Interviewer: The target is the pilus assembly protein PilZ from Clostridia: MPENQELRINTKIQVARTGERDWYASAIQDIRGGELYIAVPRLRGDALTFAAGDQVQVRFYGAGASFVFPARYLGRTADAIPLYRLARTGEIERVQQRSHVRLKAGLDVQYAPPPEKNRRPRYKKGYSVDISGGGMRLAVSEPVLPGRELLLKFTLPLRRGAKEMELTGRVIRLFESEFEGAKTYQAALEFTDLTRSQQDAIVQYIFQRMAEQARLR

The starting minibinder is: SLDDFPPDTLYELLYLFFDILEGMFGDEADDFDFEELLNDPEWGPRFGELMRRVRDVLQAAPPGDPDAEDEARELIIDFLEDYFEYKRAQ

Here is the predicted structure of the unmutated complex.
Amino acid sequence: MPENQELRINTKIQVARTGERDWYASAIQDIRGGELYIAVPRLRGDALTFAAGDQVQVRFYGAGASFVFPARYLGRTADAIPLYRLARTGEIERVQQRSHVRLKAGLDVQYAPPPEKNRRPRYKKGYSVDISGGGMRLAVSEPVLPGRELLLKFTLPLRRGAKEMELTGRVIRLFESEFEGAKTYQAALEFTDLTRSQQDAIVQYIFQRMAEQARLR
Amino acid sequence: SLDDFPPDTLYELLYLFFDILEGMFGDEADDFDFEELLNDPEWGPRFGELMRRVRDVLQAAPPGDPDAEDEARELIIDFLEDYFEYKRAQ
């Protein structure tokens, strides 16, 4: 069902040719007769140009979410400061996204695959690349397949005292990177057994670090 | 500085900032470094000013006011457009 999202004058928008990946910055300057009049869209100083009838996508941020809709370019106005005329050709659809505040933070992390029956975990040393209330990007020394789980141990240096964390993360995706000429791997992890107390501690750490970073200026 | 923000307020503003970054600046967001922004001698203070302006806009209106939310979003989008233009010129 279409969202009850209303397009408004002065809404900042982005415009892309349908099928293309580059989004050009613009704004709704006027709405007349069912047409949107927008500032000439720009990216890195370059104006986006069209032939009449070209299909475009329009993206904007509204009530707690990003929205996208298709439109057709109708032409430009003849004024000294020209505007582009667009006609919406489809529904305004909410972009499905789940935003999690992520902090780039280099925590020392011990990690291990879950042990086989009657075995102890064999922890290795890694470090976090980032962390959120629901996951971590972990630098590891060897590839770990998506879908696998890792046991995680790390310490959060909270203002009220260090908190020891023991969690399980599931590998969502593996990335390859380089550090000082050597290949290393980064695993995007989603925490699977996170208690409320542990989640609160991670969020508190993230917020503490962001506030400390902002204070140093 | 932002050390005088109540914790819940700062969290909400940072959440909005990153939500817009990911929703409207996805390609740039992959390489975005918050510490680098804050440590920049020009852009760190501009970010602090952005957060104060967004707070003031939202606090001057009832919660959920569409005009205040539009203004807050515009401030953040304008900041991010300018910042990424600067970064590309580096």

Designer: All structures and binding outcomes here are computed predictions, with no experimental measurements behind them.

Interviewer: The first step is Y15→N. Does it bind more tightly or more loosely than the start, our reference?

Designer: Far more loosely, by prediction, so the reference stays. Binder Y15, in helix 1, has no stable target contact, and the N15 variant cannot be placed reliably. The contacts don't explain the loss.

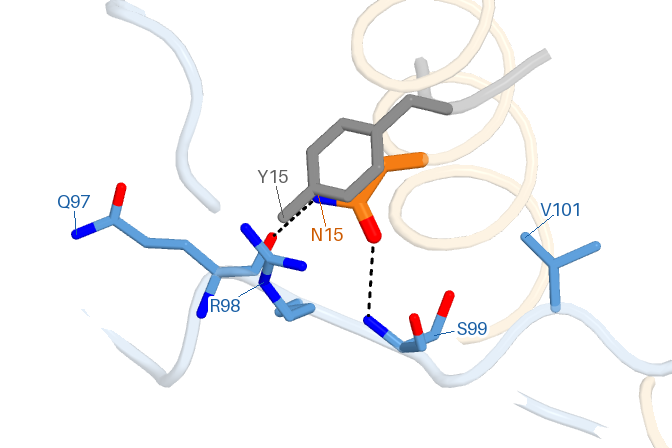
Y15→N is shown with target Q97, R98, S99 and V101, with the old side chain gray, the new one orange and target residues blue. Dashes in these pictures mark polar contacts in a single prediction; some don't hold up in repeat predictions, and the text doesn't count them.

Interviewer: How would you describe the impact of E35→D?

Designer: Negligible in the model, so it isn't kept. In helix 3, binder E35 grazes target Q213, while the shorter aspartate forms a salt bridge with target R217, to no evident benefit.

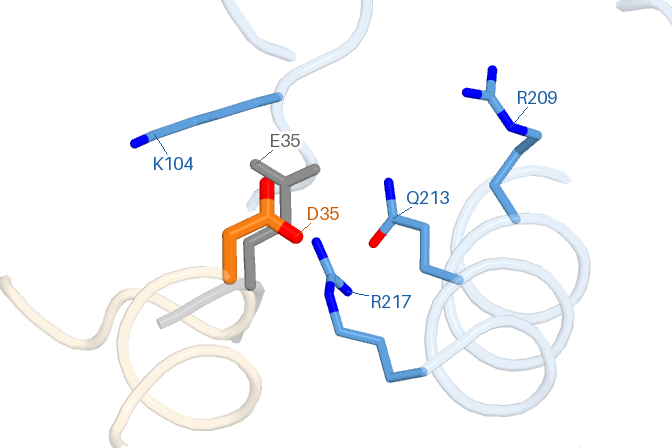
E35→D is shown with target K104, R209, Q213 and R217.

Interviewer: If we swap in D70→Q, does the binder hold on any differently?

Designer: Yes, it is predicted to hold far better, and becomes the reference. In helix 5, binder D70 lies against target R8 in a salt bridge; the neutral, longer glutamine hydrogen-bonds to it instead. Binder M24 and F34 also gain packing on target R59 and A214, respectively, so the whole binder may sit better.

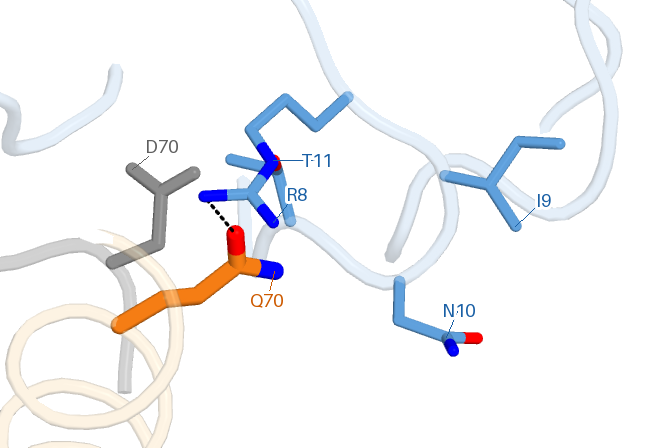
D70→Q is shown with target R8, I9, N10 and T11.

Interviewer: Is binding diminished with E22→S + L38→T?

Designer: Yes, predicted binding falls, and both are dropped. Binder E22 rests on target H100 and V101 and hydrogen-bonds to the V101 backbone, whereas serine only skims that loop. Binder L38 covers target Q213, A214 and R217, whereas threonine hardly reaches R217. Either shortening could be responsible.

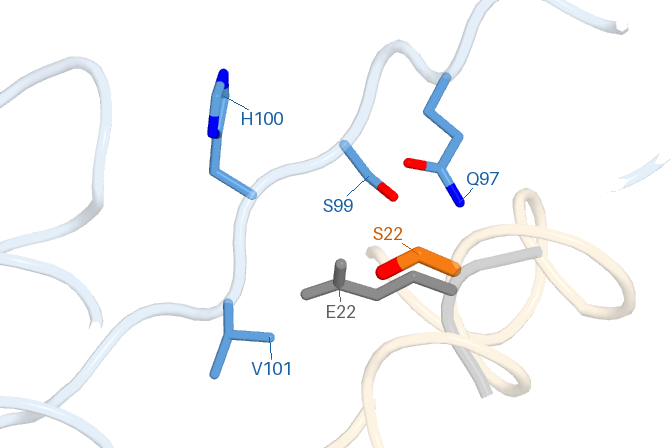
E22→S is shown with target Q97, S99, H100 and V101.

Interviewer: Is Y15→K + G26→P tighter or looser than the reference?

Designer: Far tighter, as computed, and both carry forward. Binder Y15 now lies against target F207, as does the lysine replacing it. In helix 2, binder G26 just brushes target S99, while proline makes a backbone hydrogen bond to it and packs against target R59. Proline may also stiffen the backbone, but neither edit can take sole credit.

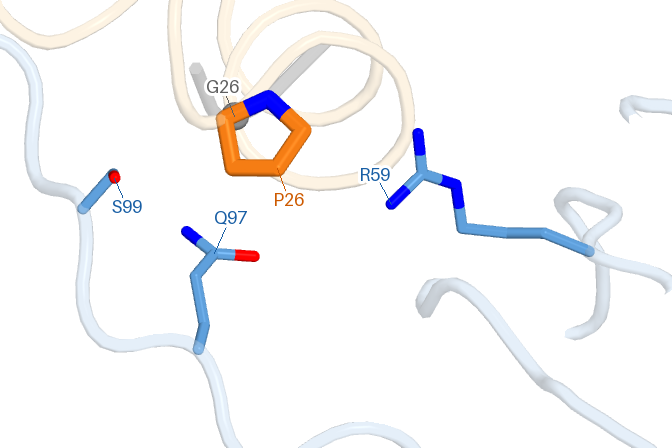
G26→P is shown with target R59, Q97 and S99.

Interviewer: What impact does N39→D have?

Designer: Little is predicted, so N39 stays. This helix 3 residue trades a hydrogen bond to target R217 for packing and a salt bridge. Again, pairing a charge with R217 brings no clear gain.

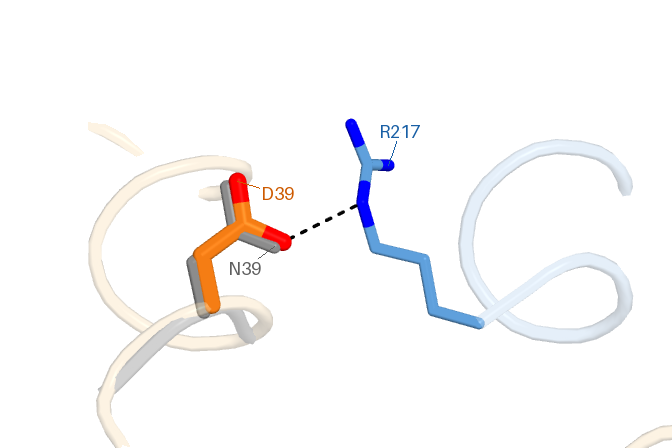
N39→D is shown with target R217.

Interviewer: Does K15→R + E22→A change the binder's hold?

Designer: Not really, in the model, and neither is kept. Binder R15 leans on target F207 as lysine does. Binder A22 loses glutamate's hydrogen bonds to target Q97 and V101. A new salt bridge between binder D8 and target R159 might compensate.

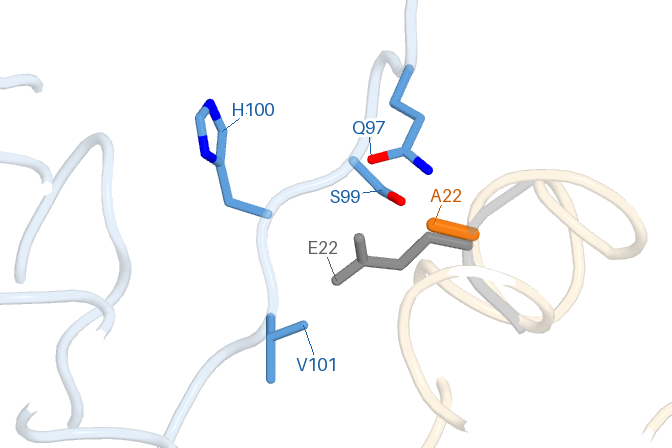
E22→A is shown with target Q97, S99, H100 and V101.

Interviewer: Is binding diminished by E22→A alone?

Designer: No, it is predicted to be about the same, and the reference stands. Alanine still touches target Q97 but gives up those hydrogen bonds and the packing along target S99 to V101. They look dispensable, which casts suspicion on L38→T in the earlier pair, though serine is not tested alone.

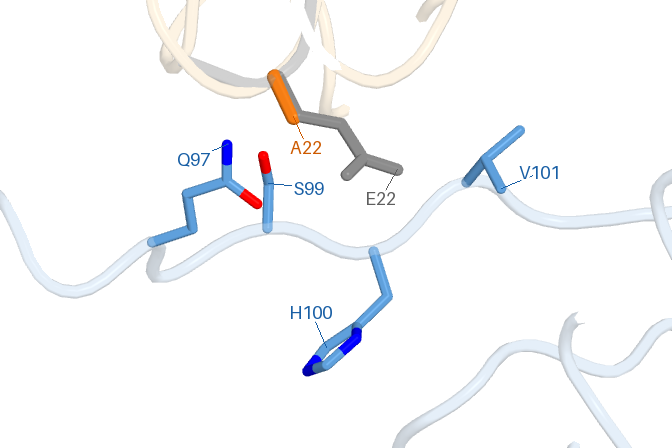
E22→A is shown beside target Q97, S99, H100 and V101.

Interviewer: Does F5→W bind more tightly or more loosely?

Designer: Neither, by prediction, so F5 stays. Both residues hydrogen-bond to target R215 through the backbone of this binder loop, which probably makes ring size unimportant.

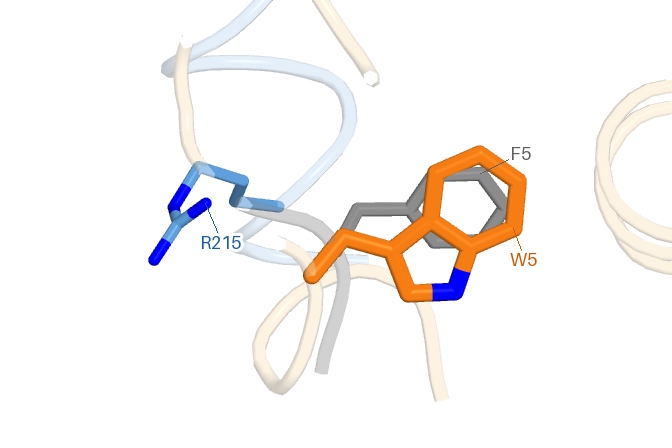
F5→W is shown with target R215.

Interviewer: How would you describe the impact of M24→T?

Designer: Strongly negative in the prediction, so it is rejected. Binder M24, in helix 1, nestles against target Q14, R59, F60 and Y61. Threonine retains the backbone hydrogen bonds to Q14 and R59 but none of the packing. The long, flexible methionine seems to fill a space that a short, branched side chain cannot.

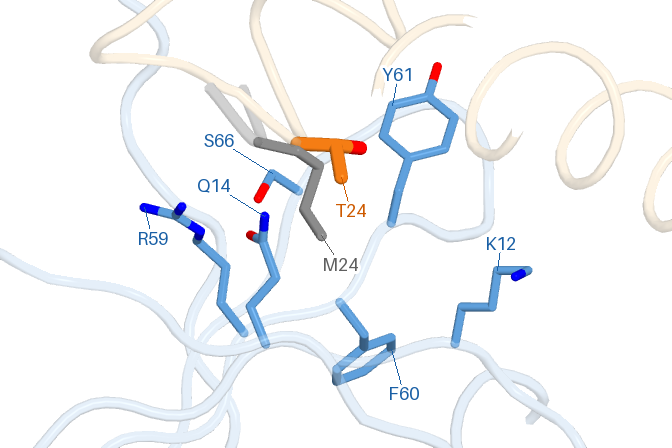
M24→T is shown with target Q14, R59, F60 and Y61.

Interviewer: If we swap in E74→N, does the hold change?

Designer: Yes, the modelled hold improves, making this the reference. In helix 5, both residues pack against target K12, but asparagine adds a hydrogen bond to the backbone of target N10. Binder Q70 also switches its hydrogen bond from target R8 to T11, and binder D8 pairs with target R159. Amides, which both donate and accept hydrogen bonds, may suit this strand.

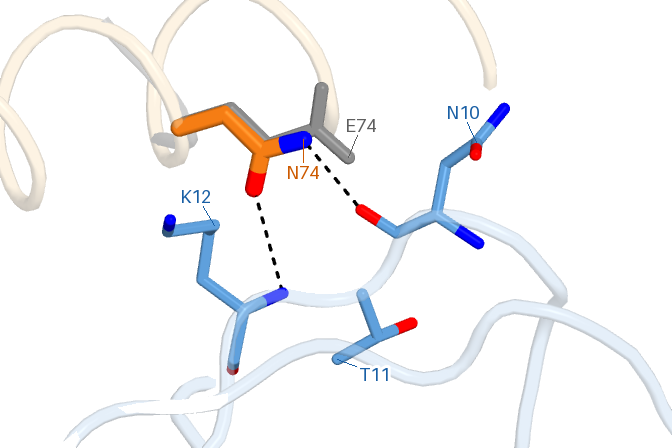
E74→N is shown with target N10, T11 and K12.

Interviewer: Is binding diminished with D33→E?

Designer: No, computed binding is about level, and D33 stays. Either acid in this binder loop forms a salt bridge with target K104, so the extra length appears immaterial.

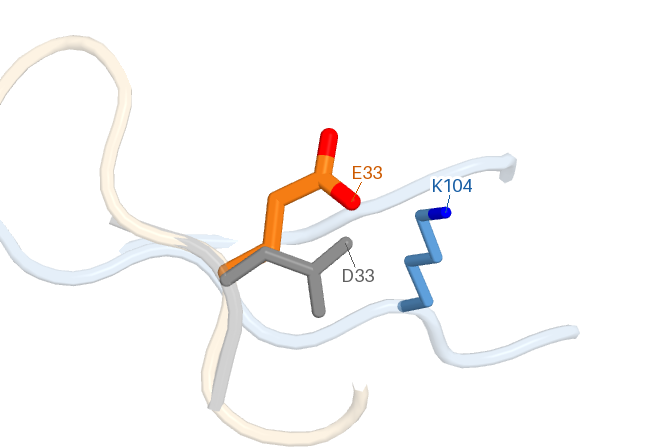
D33→E is shown with target K104.

Interviewer: Is I77→P tighter or looser?

Designer: Looser, by prediction, so it is discarded. Binder I77 rests against target K12, while proline makes no lasting contact. Lacking a backbone NH, proline may also distort helix 5, which could explain why binder M24 loses its packing on target R59.

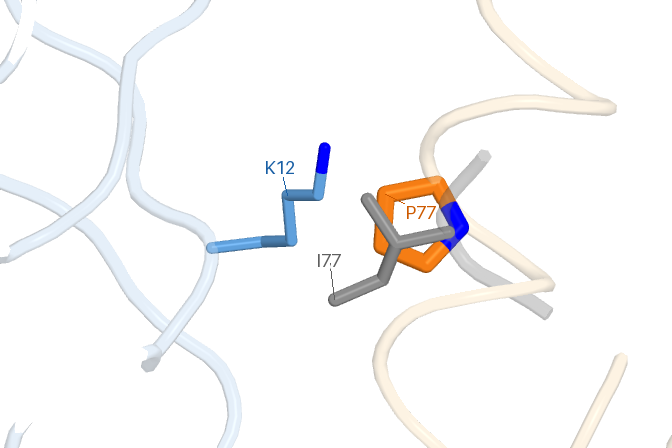
I77→P is shown with target K12.

Interviewer: What is the impact of E22→M + D78→Y?

Designer: Negligible, as modelled, and neither carries forward. Binder M22 preserves the packing along target S99 to V101 without the hydrogen bond. Binder Y78 replaces a salt bridge to target K12 with packing. Both exchanges may be tolerated, or their effects may cancel.

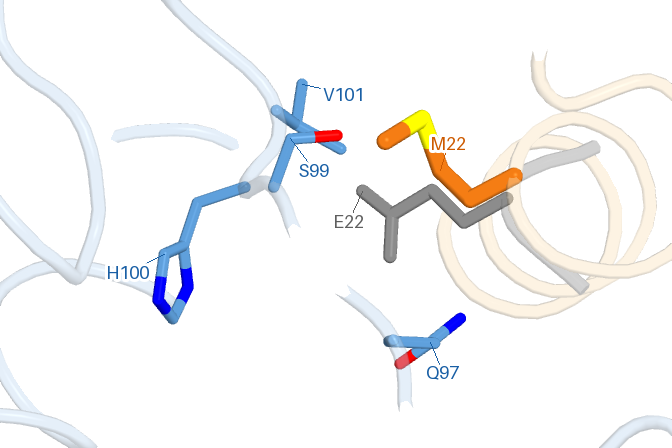
E22→M is shown with target Q97, S99, H100 and V101.

Interviewer: Does the binder hold on differently with N74→W?

Designer: Not really, by prediction, so N74 stays. Tryptophan loses the hydrogen bond to the target N10 backbone but spreads across target N10, T11, K12 and A27. Broader packing plausibly makes up the difference.

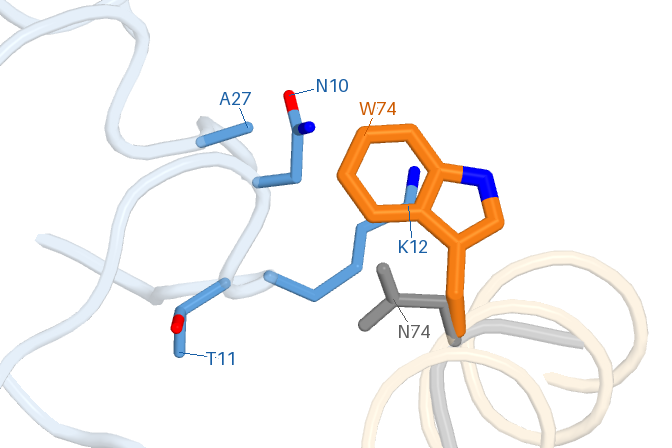
N74→W is shown with target N10, T11, K12 and A27.

Interviewer: Does F18→L diminish binding?

Designer: No, expected binding is much the same, and F18 stays. From helix 1, both side chains reach target V101, F207 and M210, suggesting that this hydrophobic patch does not require an aromatic partner.

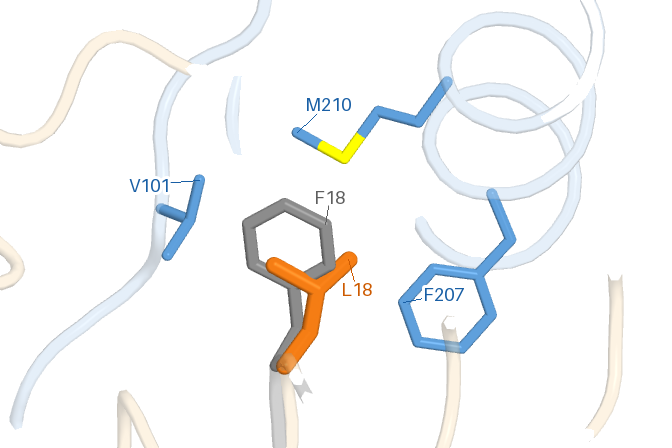
F18→L is shown with target V101, F207 and M210.

Interviewer: Does L14→E + L38→M bind more tightly or more loosely?

Designer: More loosely in the model, so both are dropped. Binder L14 lies on target M210 and A211; glutamate hydrogen-bonds to the A211 backbone but loses M210. Binder M38 keeps leucine's packing on target A214 and R217, but loses Q213 and the backbone hydrogen bond to R217. A charge on this nonpolar surface may be costly, though this step cannot separate the edits.

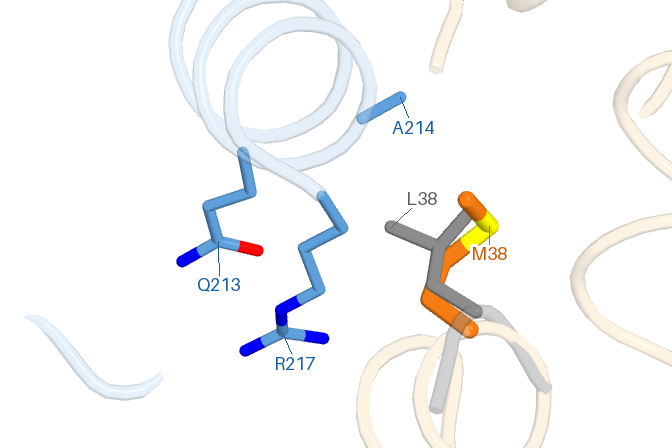
L38→M is shown with target Q213, A214 and R217.

Interviewer: Which design ranks best overall?

Designer: The one carrying Y15→K + G26→P + D70→Q + E74→N, predicted to bind far better than the start, with a confidently modelled interface: SLDDFPPDTLYELLKLFFDILEGMFPDEADDFDFEELLNDPEWGPRFGELMRRVRDVLQAAPPGDPDAEQEARNLIIDFLEDYFEYKRAQ

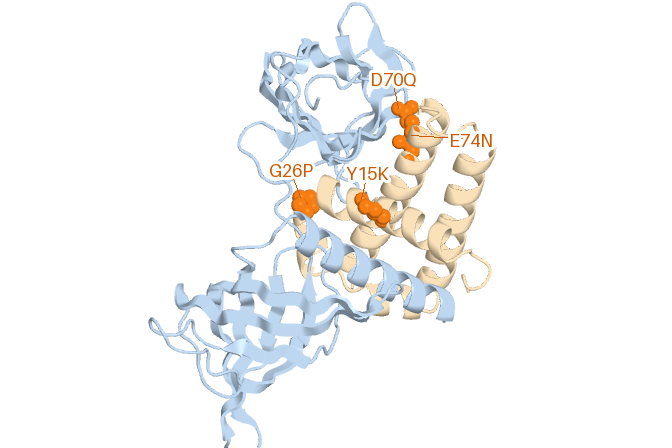
The final complex is shown with the target pale blue, the binder pale orange and the side chains that differ from the start as orange spheres.

Interviewer: What does this target want from a binder?

Designer: The predictions favor a long, nonpolar methionine at binder position 24, against target Q14 and R59 to Y61. Along target I9 to K12, they favor glutamine at 70, asparagine or tryptophan over glutamate at 74, and isoleucine at 77. Lysine at 15 and proline at 26 are favored as a pair. Facing the target helix from F207 to A214, they support phenylalanine or leucine at 18 and, on the evidence of paired edits, leucines at 14 and 38.

They argue against asparagine at 15, threonine at 24 and proline at 77. Binder positions 5, 22 and 33 tolerate some change, and extra salt bridges to target R217 bring no predicted gain.